Engineer: How does an antibody grip exposed hydrophobic side chains with acidic residues all around them? That is the problem at this site on a STAS domain-containing protein from Pseudomonadota.

The target is: MQTLTIEDELTIFTAADQKPHLLAFLNSADDLEINLSKVEEMDTAGLQLLILIKREAAQADKKLRFVMHSKVVLEILELANLTTAFGDQVILAHNEE

The starting Fv is: VH: QVQLQESGPGLVKPSETLSLTCTVSGFSISDYSHHWVRQAPGKGLEWLGVIDFFDITFYNTPFTSRLTISVDTSKNQFSLKLSSVTAADTAVYYCARMGSYQIDHWGQGTLVTVSS VL: EIVLTQSPDFQSVTPKEKVTITCRASQSVGTSLHWYQQKPDQSPKLLIKHASTLHSGIPSRFSGSGSGTDFTLTINSLEAEDAATYYCQQMRNSQLTFGQGTKLEIK

This is the structural model for those sequences.
């Protein structure tokens, strides 16, 4: 299992830079974890990037979990009604498609 | 290689809508987020807003009611519409590409004058 | 909103001088502070990213430092082509802001 920690910002200003980094992380193992504990700022562009990475992992038959959500991450997930999909139940989000 | 170029009318009447298009080349528009920035004559730079590769937009707060940014990926273009313009909106308008944490490429800028 | 305040607003300078420009942020931006150069009648261009990293193709006489709220741009041996307006920039809280600018003119 490999773990990647996202630090600082997951926003419209950073998402394009972070996208290739996260996609490369998907190739590092078959059992993957993204730690969100250090995300200090997040907006809807950051959320769309997480949705993309989750979809790409499913297409590549990878196990991907999101863990240790910061307060700002939980707030945007709740506003988008995605808390369950990104909290402890990543598999349910993949099956919704 | 990487180029951004603004186009649109240089003169707009008060109360009308200012409309500009930025055509990009040397990269895919869907791989980056893109900005509009303006500069009134003799003044500093003022950020207007950004659109990303998911068509999500953020606007500078004073402009949220008047500003629309959109993208047409099939034409490698993104656009600006600013409604209800006044003389205070007279400026050079730049389109720009966001790199890692900063704007790394700018268009040449186009002057838009708001005048009767 | 995070306000960036530059100092000075204007400076008349002599070639080969060392020039220092400051930028103060109203809230911490960490090292996410960037510097741009705008020559007369030209679009801005990126000079320094992340407070201290020189952008590709920028001469080594330019340097940046600082973190948090206080930042500096230094030109170690000014050249005539460095006459321009300099802006700092940040993008916390989904808002991108520039400093008011610092204009350098050659004496």
């Amino acid at each position: 299992m490999q773990t990647l920690t996202i630090e600082d910002e997951l926003t419209i200003f950073t998402a394009a830079d972070q996208k290739p980094h996260l996609l490369a992380f998907l190739n590092s193992a078959d059992d993957l974890e993204i730690n969100l504990s250090k995300v200090e700022e997040m907006d809807t562009a950051g959320l769309q990037l997480l949705i993309l990475i989750k979809r790409e992992a499913a297409q590549a038959d990878k196990k991907l979990r999101f863990v240790m959500h910061s307060k700002v991450v939980l707030e945007i997930l709740e506003l988008a009604n995605l808390t369950t999909a990104f909290g402890d139940q990543v598999i349910l989000a993949h099956n919704e498609e | 290689q990487v180029q951004l170029q603004e186009s649109g009318p240089g003169l707009v009447k008060p109360s009308e809508t200012l409309s500009l298009t930025c055509t990009v080349s040397g990269f895919s528009i869907s791989d980056y987020s893109h900005h509009w920035v303006r500069q009134a004559p003799g003044k500093g730079l003022e950020w207007l807003g950004v659109i990303d590769f998911f068509d999500i937009t953020f606007y500078n707060t004073p402009f949220t009611s008047r500003l629309t940014i959109s993208v047409d990926t099939s034409k490698n273009q993104f656009s600006l519409k600013l409604s209800s313009v006044t003389a205070a909106d007279t400026a050079v308008y730049y389109c720009a590409r966001m790199g890692s944490y900063q704007i790394d490429h700018w268009g040449q800028g186009t002057l838009v004058t708001v005048s009767s | 909103e995070i306000v960036l305040t530059q100092s000075p607003d204007f400076q008349s300078v002599t070639p080969k001088e060392k020039v220092t420009i400051t930028c103060r942020a109203s809230q911490s931006v960490g090292t996410s502070l960037h510097w741009y150069q705008q020559k007369p009648d030209q679009s801005p261009k990126l000079l320094i990213k992340h407070a201290s990293t020189l952008h590709s193709g920028i001469p080594s006489r330019f340097s940046g430092s600082g973190s948090g709220t206080d930042f500096t741009l230094t030109i170690n041996s000014l050249e005539a082509e460095d006459a321009a307006t300099y802006y700092c920039q940040q993008m916390r809280n989904s808002q991108l802001t520039f400093g008011q600018g610092t204009k350098l003119e050659i004496k």

Analyst: Every structure and outcome here is predicted by a model, and none is measured. Numbering runs sequentially along each chain. Antibody residues are marked heavy-chain or light-chain, and the residues they touch belong to the target. Each mutant is compared with the incumbent, the best design so far.

Engineer: What about heavy-chain Y32→R/D52→R/F53→W? Y32 grazes A16, D52 lies against I12, and F53 covers A15, A16 and K19.

Analyst: It ranks far lower than the start, with no reliable placement on the target. Arginine may crowd I12, but the three effects cannot be separated.

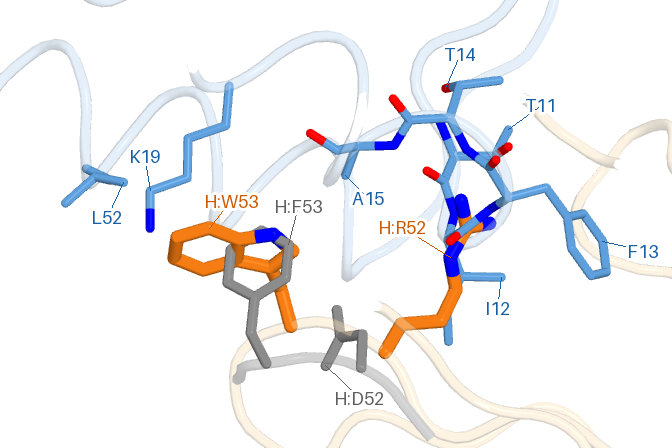
Heavy-chain F53→W/D52→R overlaid on the incumbent's pose, with old side chains gray, new ones orange, and target residues, including I12, A15 and K19, blue. Here and below, any dashes link polar atoms that lie close in one sampled model; the text counts only contacts that most of the models share.

Engineer: And light-chain M91→Q? The methionine rests on F13.

Analyst: That comes out ahead in the prediction and becomes the incumbent. Glutamine keeps the F13 contact and hydrogen-bonds to E9, so an amide probably suits this border between ring and acid. Heavy-chain Y101 gains a hydrogen bond and light-chain R92 a salt bridge, both to D8, while heavy-chain S100 loses its bond to D17.

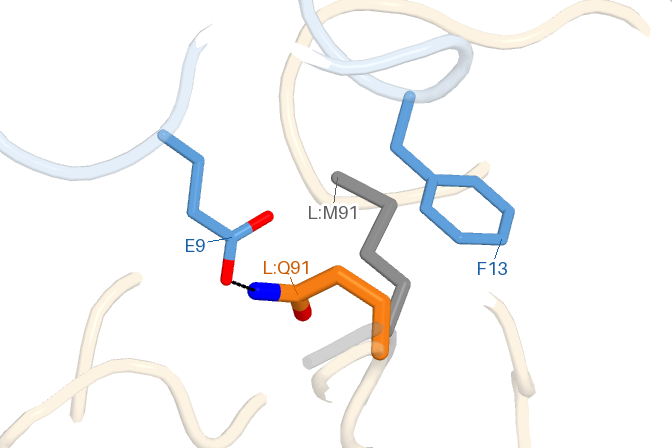
Light-chain M91→Q beside target E9 and F13.

Engineer: How does heavy-chain D52→N fare, against I12?

Analyst: It is computed to be strongly unfavorable, and no convincing complex forms. Asparagine is nearly the same size, which suggests that the carboxylate matters, though contact with I12 doesn't explain why.

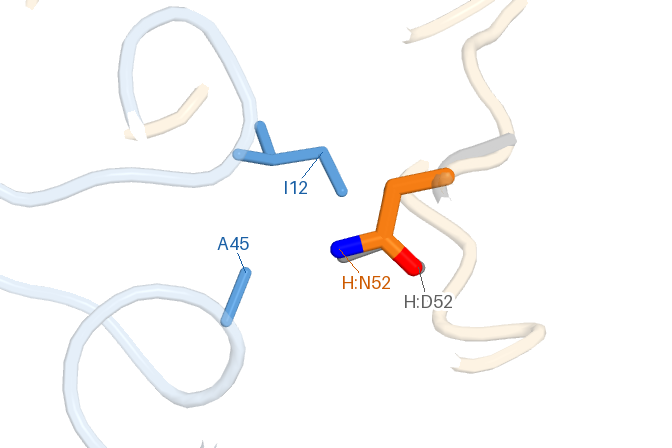
Heavy-chain D52→N near target I12 and A45.

Engineer: Take heavy-chain D52→L/F54→K with light-chain N93→D. D52 touches I12, F54 meets target Q48, L49 and L52, and N93 has a backbone hydrogen bond with E41.

Analyst: This mutant is expected to be a much weaker binder, and its position is uncertain. Lysine may suit the leucines poorly, the new aspartate may repel E41, and losing heavy-chain D52 could suffice alone.

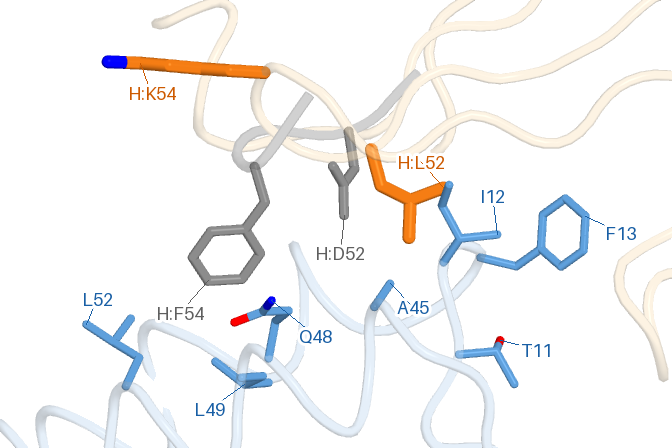
Heavy-chain D52→L/F54→K overlaid on the incumbent's pose, near target I12, Q48, L49 and L52.

Engineer: Suppose heavy-chain T57→S/S100→K joins light-chain Q91→M. T57 brushes I12, S100 touches D17, and Q91 contacts E9 and F13.

Analyst: It ranks lower. Serine has no lasting contact and lysine still touches D17, while methionine keeps only F13. Light-chain R92 also loses its bridge to D8. Undoing the earlier glutamine gain is a likely cause.

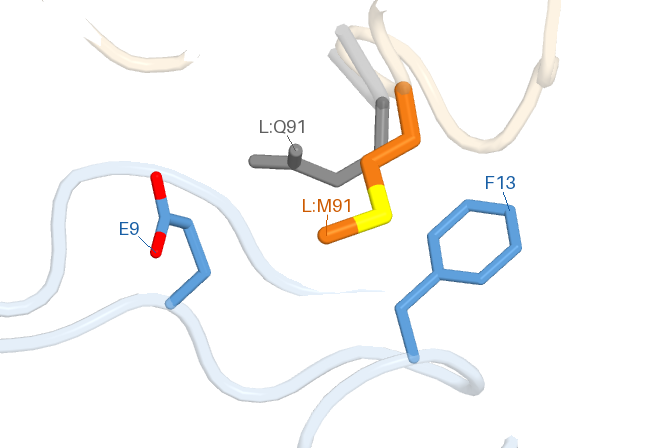
Light-chain Q91→M with target E9 and F13.

Engineer: What happens with heavy-chain V50→L, where valine sits against I12?

Analyst: It comes out far behind in the prediction, without a dependable pose. Both residues are hydrophobic, so the space probably cannot accept leucine's extra carbon or different branching.

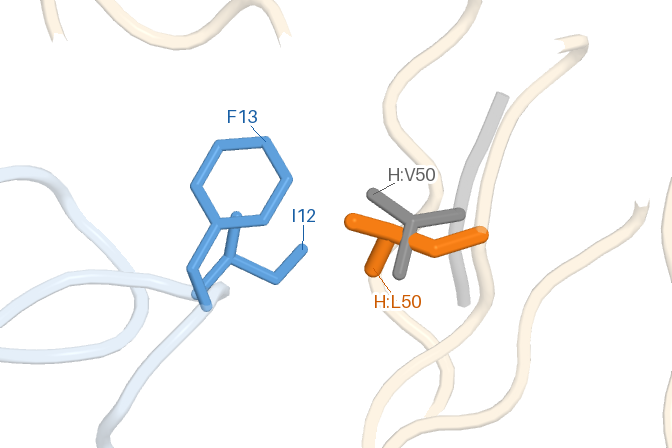
Heavy-chain V50→L beside target I12 and F13.

Engineer: Consider heavy-chain H35→Y/F54→L/T57→F. H35 meets F13, F54 covers target Q48, L49 and L52, and T57 skims I12.

Analyst: The mutant is far inferior by the score, and its contacts cannot be trusted. The two larger rings might crowd the space around I12 and F13, but no mutation is isolated.

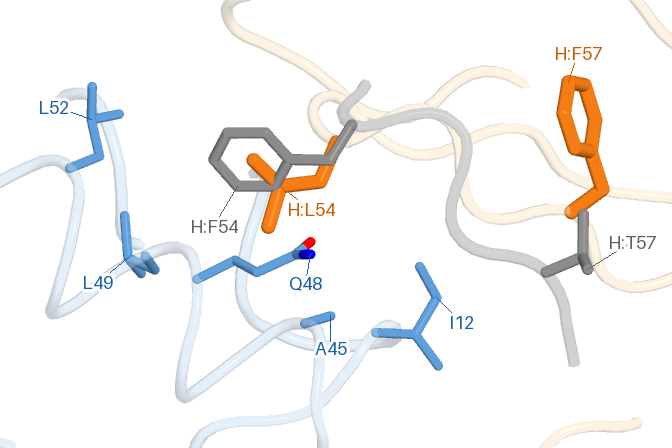
Heavy-chain F54→L/T57→F near target I12, Q48, L49 and L52.

Engineer: And heavy-chain F58→Y with light-chain S94→T? F58 lies on I12 and D43, and S94 has a backbone hydrogen bond with E41.

Analyst: The pair ranks far lower, with no clear docking arrangement. The additions are just a hydroxyl and a methyl, suggesting little spare room at one or both positions.

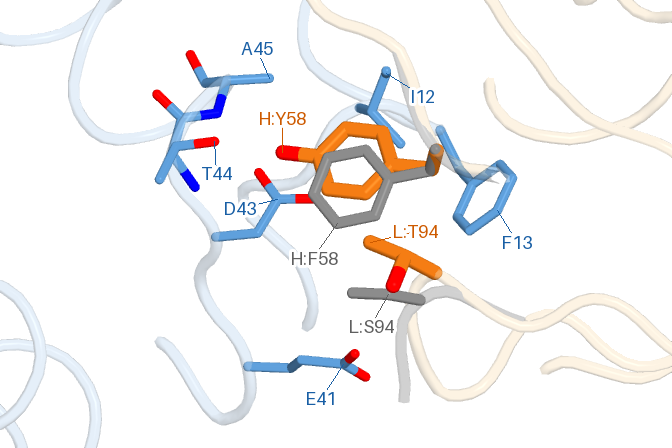
Heavy-chain F58→Y and light-chain S94→T overlaid on the incumbent's pose, near target I12, E41 and D43.

Engineer: What of heavy-chain S28→N/S100→D/Q102→V? Only S100 has a steady partner, D17.

Analyst: This is expected to be a stronger binder, and all three mutations carry forward. D100 makes a backbone hydrogen bond with D17, while N28 and V102 make no lasting contact. Heavy-chain Y101 trades D8 for contact with Q18 and its own backbone bond with D17. Those bonds may outweigh the cost of bringing two acids together.

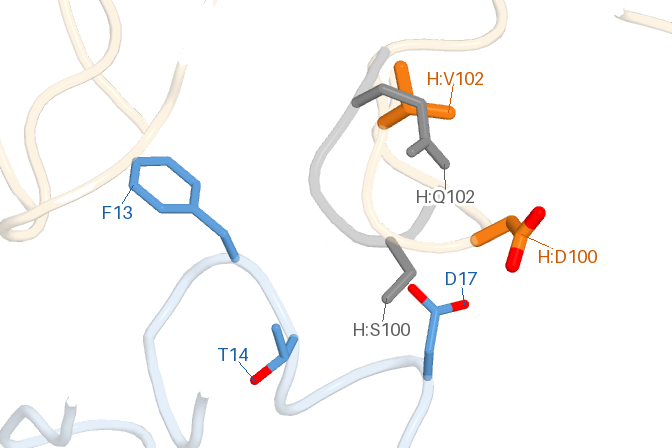
Heavy-chain S100→D/Q102→V with target F13, T14 and D17.

Engineer: How about heavy-chain I56→F/F58→R/Y101→G? I56 touches I12, A45 and Q48; F58 touches I12 and D43; Y101 touches T14, D17 and Q18.

Analyst: It comes out behind in the prediction. F56 exchanges I12 for T44, R58 keeps only I12, and G101 just grazes F13. Light-chain S94 loses its bond to D43, and heavy-chain D100 sits close to the like-charged D17. Lost packing and repulsion plausibly outweigh a regained bond from light-chain Q91 to E9.

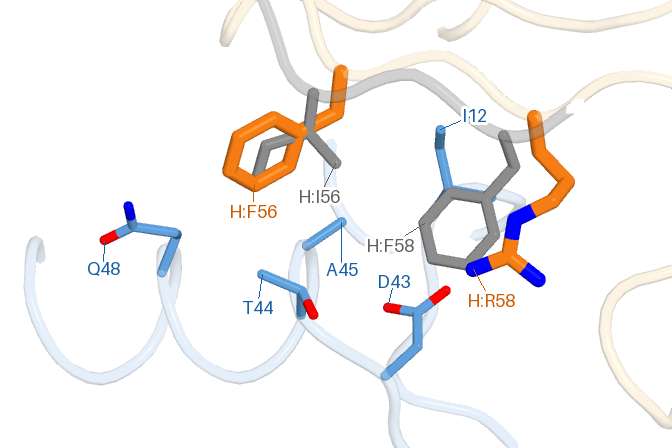
Heavy-chain I56→F/F58→R near target I12, D43, T44 and Q48.

Engineer: What does light-chain S94→V do? Serine hydrogen-bonds to D43 and has the backbone bond with E41.

Analyst: It is computed to be highly unfavorable, leaving the pose unresolved. Valine lacks the hydroxyl and adds a branch, so both polarity and fit may suffer.

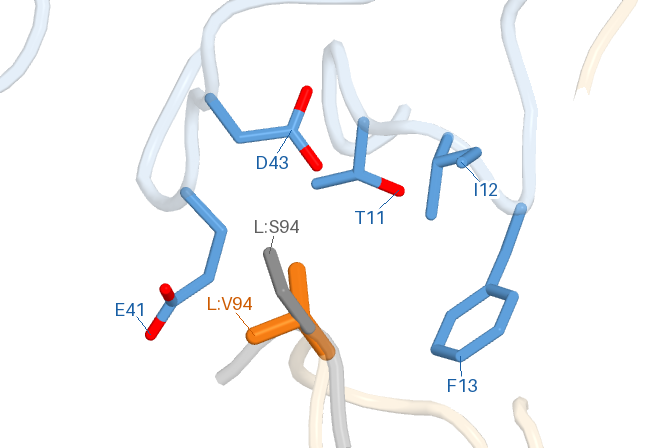
Light-chain S94→V beside target F13, E41 and D43.

Engineer: And heavy-chain F58→I with light-chain S94→I? Both old residues contact D43, with F58 also on I12 and S94 on E41.

Analyst: That mutant ranks far lower. I58 retains only I12, and I94 touches D43 but makes neither hydrogen bond. Putting hydrocarbon against a carboxylate is probably costly, and losing the ring may contribute.

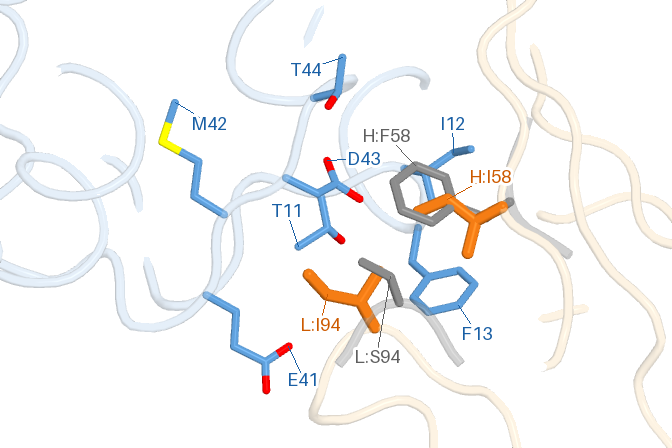
Light-chain S94→I and heavy-chain F58→I near target I12, E41 and D43.

Engineer: Take heavy-chain F53→P/F58→Q/Y101→W. F53 covers A15, A16 and K19; F58 covers I12 and D43; Y101 covers T14, D17 and Q18.

Analyst: By the score it is far inferior, and no credible pose emerges. Proline could distort CDR-H2, but with three aromatic contacts altered together, the cause stays open.

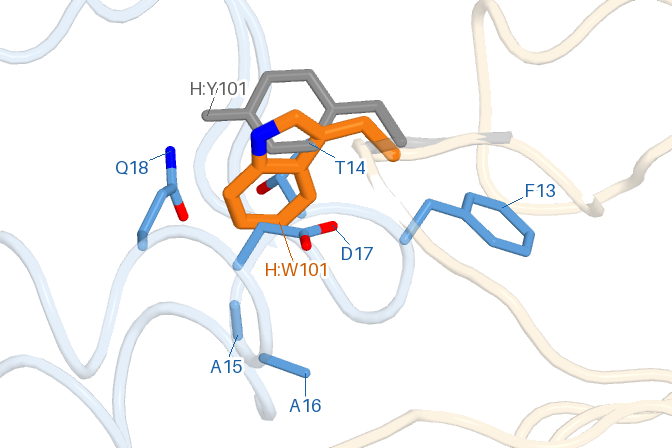
Heavy-chain Y101→W overlaid on the incumbent's pose, near target T14, D17 and Q18.

Engineer: What about heavy-chain F54→L/D100→G? F54 lies on target Q48, L49 and L52, and D100 has the backbone bond with D17.

Analyst: It ranks higher and becomes the incumbent. Leucine touches only Q48, and glycine preserves the backbone bond. Heavy-chain Y101 leaves Q18 and regains its bond to D8, while light-chain R92 loses packing against E9. Removing an acid beside D17 may be the benefit, though neither mutation appears alone.

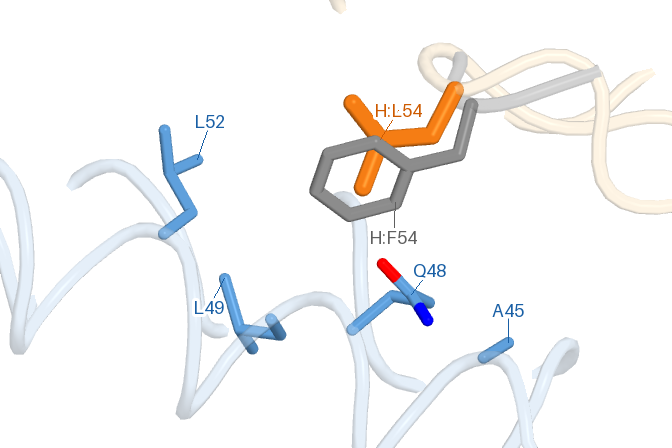
Heavy-chain F54→L with target Q48, L49 and L52.

Engineer: Suppose heavy-chain D52→L accompanies light-chain S94→M. D52 meets I12, and S94 bonds with E41 and D43.

Analyst: The prediction puts it far behind, with no trustworthy placement. Both mutations replace small polar groups with hydrophobic ones at positions that already look sensitive, so either could be responsible.

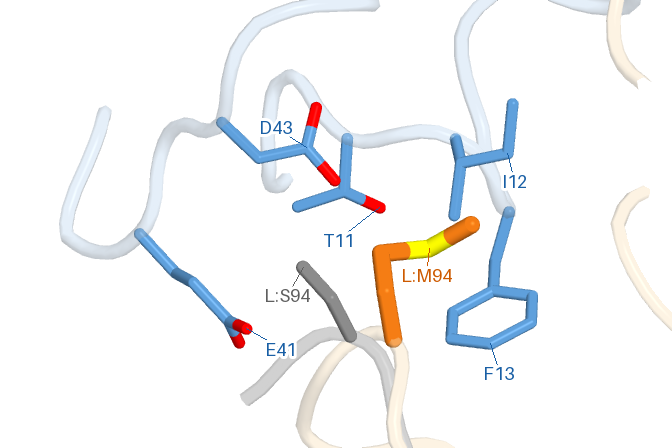
Light-chain S94→M overlaid on the incumbent's pose, near target E41 and D43.

Engineer: And heavy-chain G99→L with light-chain Q91→D/S94→T? G99 brushes D17, Q91 rests on F13, and S94 bonds with E41 and D43.

Analyst: It is expected to be a much weaker binder, and its geometry is uncertain. Leucine may strain CDR-H3, aspartate may repel E9, and threonine's methyl may not fit.

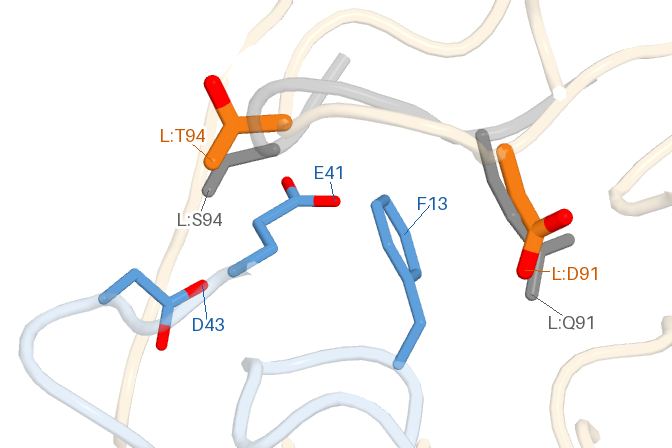
Light-chain S94→T/Q91→D overlaid on the incumbent's pose, near target F13, E41 and D43.

Engineer: Which design is best overall?

Analyst: The one carrying heavy-chain S28→N/F54→L/S100→G/Q102→V and light-chain M91→Q. It ranks far higher than the start, with moderate confidence in its predicted interface.

Its sequence is: VH: QVQLQESGPGLVKPSETLSLTCTVSGFNISDYSHHWVRQAPGKGLEWLGVIDFLDITFYNTPFTSRLTISVDTSKNQFSLKLSSVTAADTAVYYCARMGGYVIDHWGQGTLVTVSS VL: EIVLTQSPDFQSVTPKEKVTITCRASQSVGTSLHWYQQKPDQSPKLLIKHASTLHSGIPSRFSGSGSGTDFTLTINSLEAEDAATYYCQQQRNSQLTFGQGTKLEIK

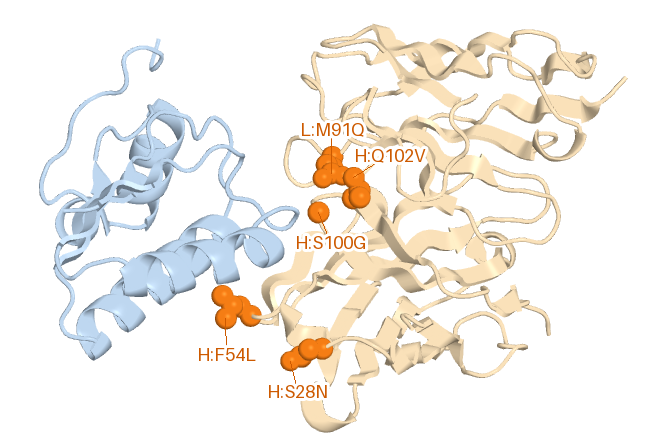
The whole final complex, with the target pale blue, the antibody pale orange, and side chains that differ from the start as orange spheres.

Engineer: So what does this target want from a binder?

Analyst: The predictions favor a close fit around target I12 and F13. Heavy-chain V50, D52, I56 and F58 surround I12, while heavy-chain H35, W47 and M98 join light-chain Q91 and L96 around F13. Glutamine is preferred to methionine at light-chain 91, although its bond to E9 does not persist in the best design.

At the acidic rim, they favor polar partners: light-chain R92 bridging to E9 and E41, light-chain N93 and S94 making backbone bonds with E41, and that small serine also bonding to D43. Heavy-chain G100 and Y101 make backbone bonds with D17, with no charged side chain needed. The rings of heavy-chain F53, F58 and Y101 look worth keeping, though that evidence comes from combined mutations.

The clearest things to avoid are extra bulk at heavy-chain 50, loss of aspartate at heavy-chain 52, and branched or hydrophobic replacements for serine at light-chain 94.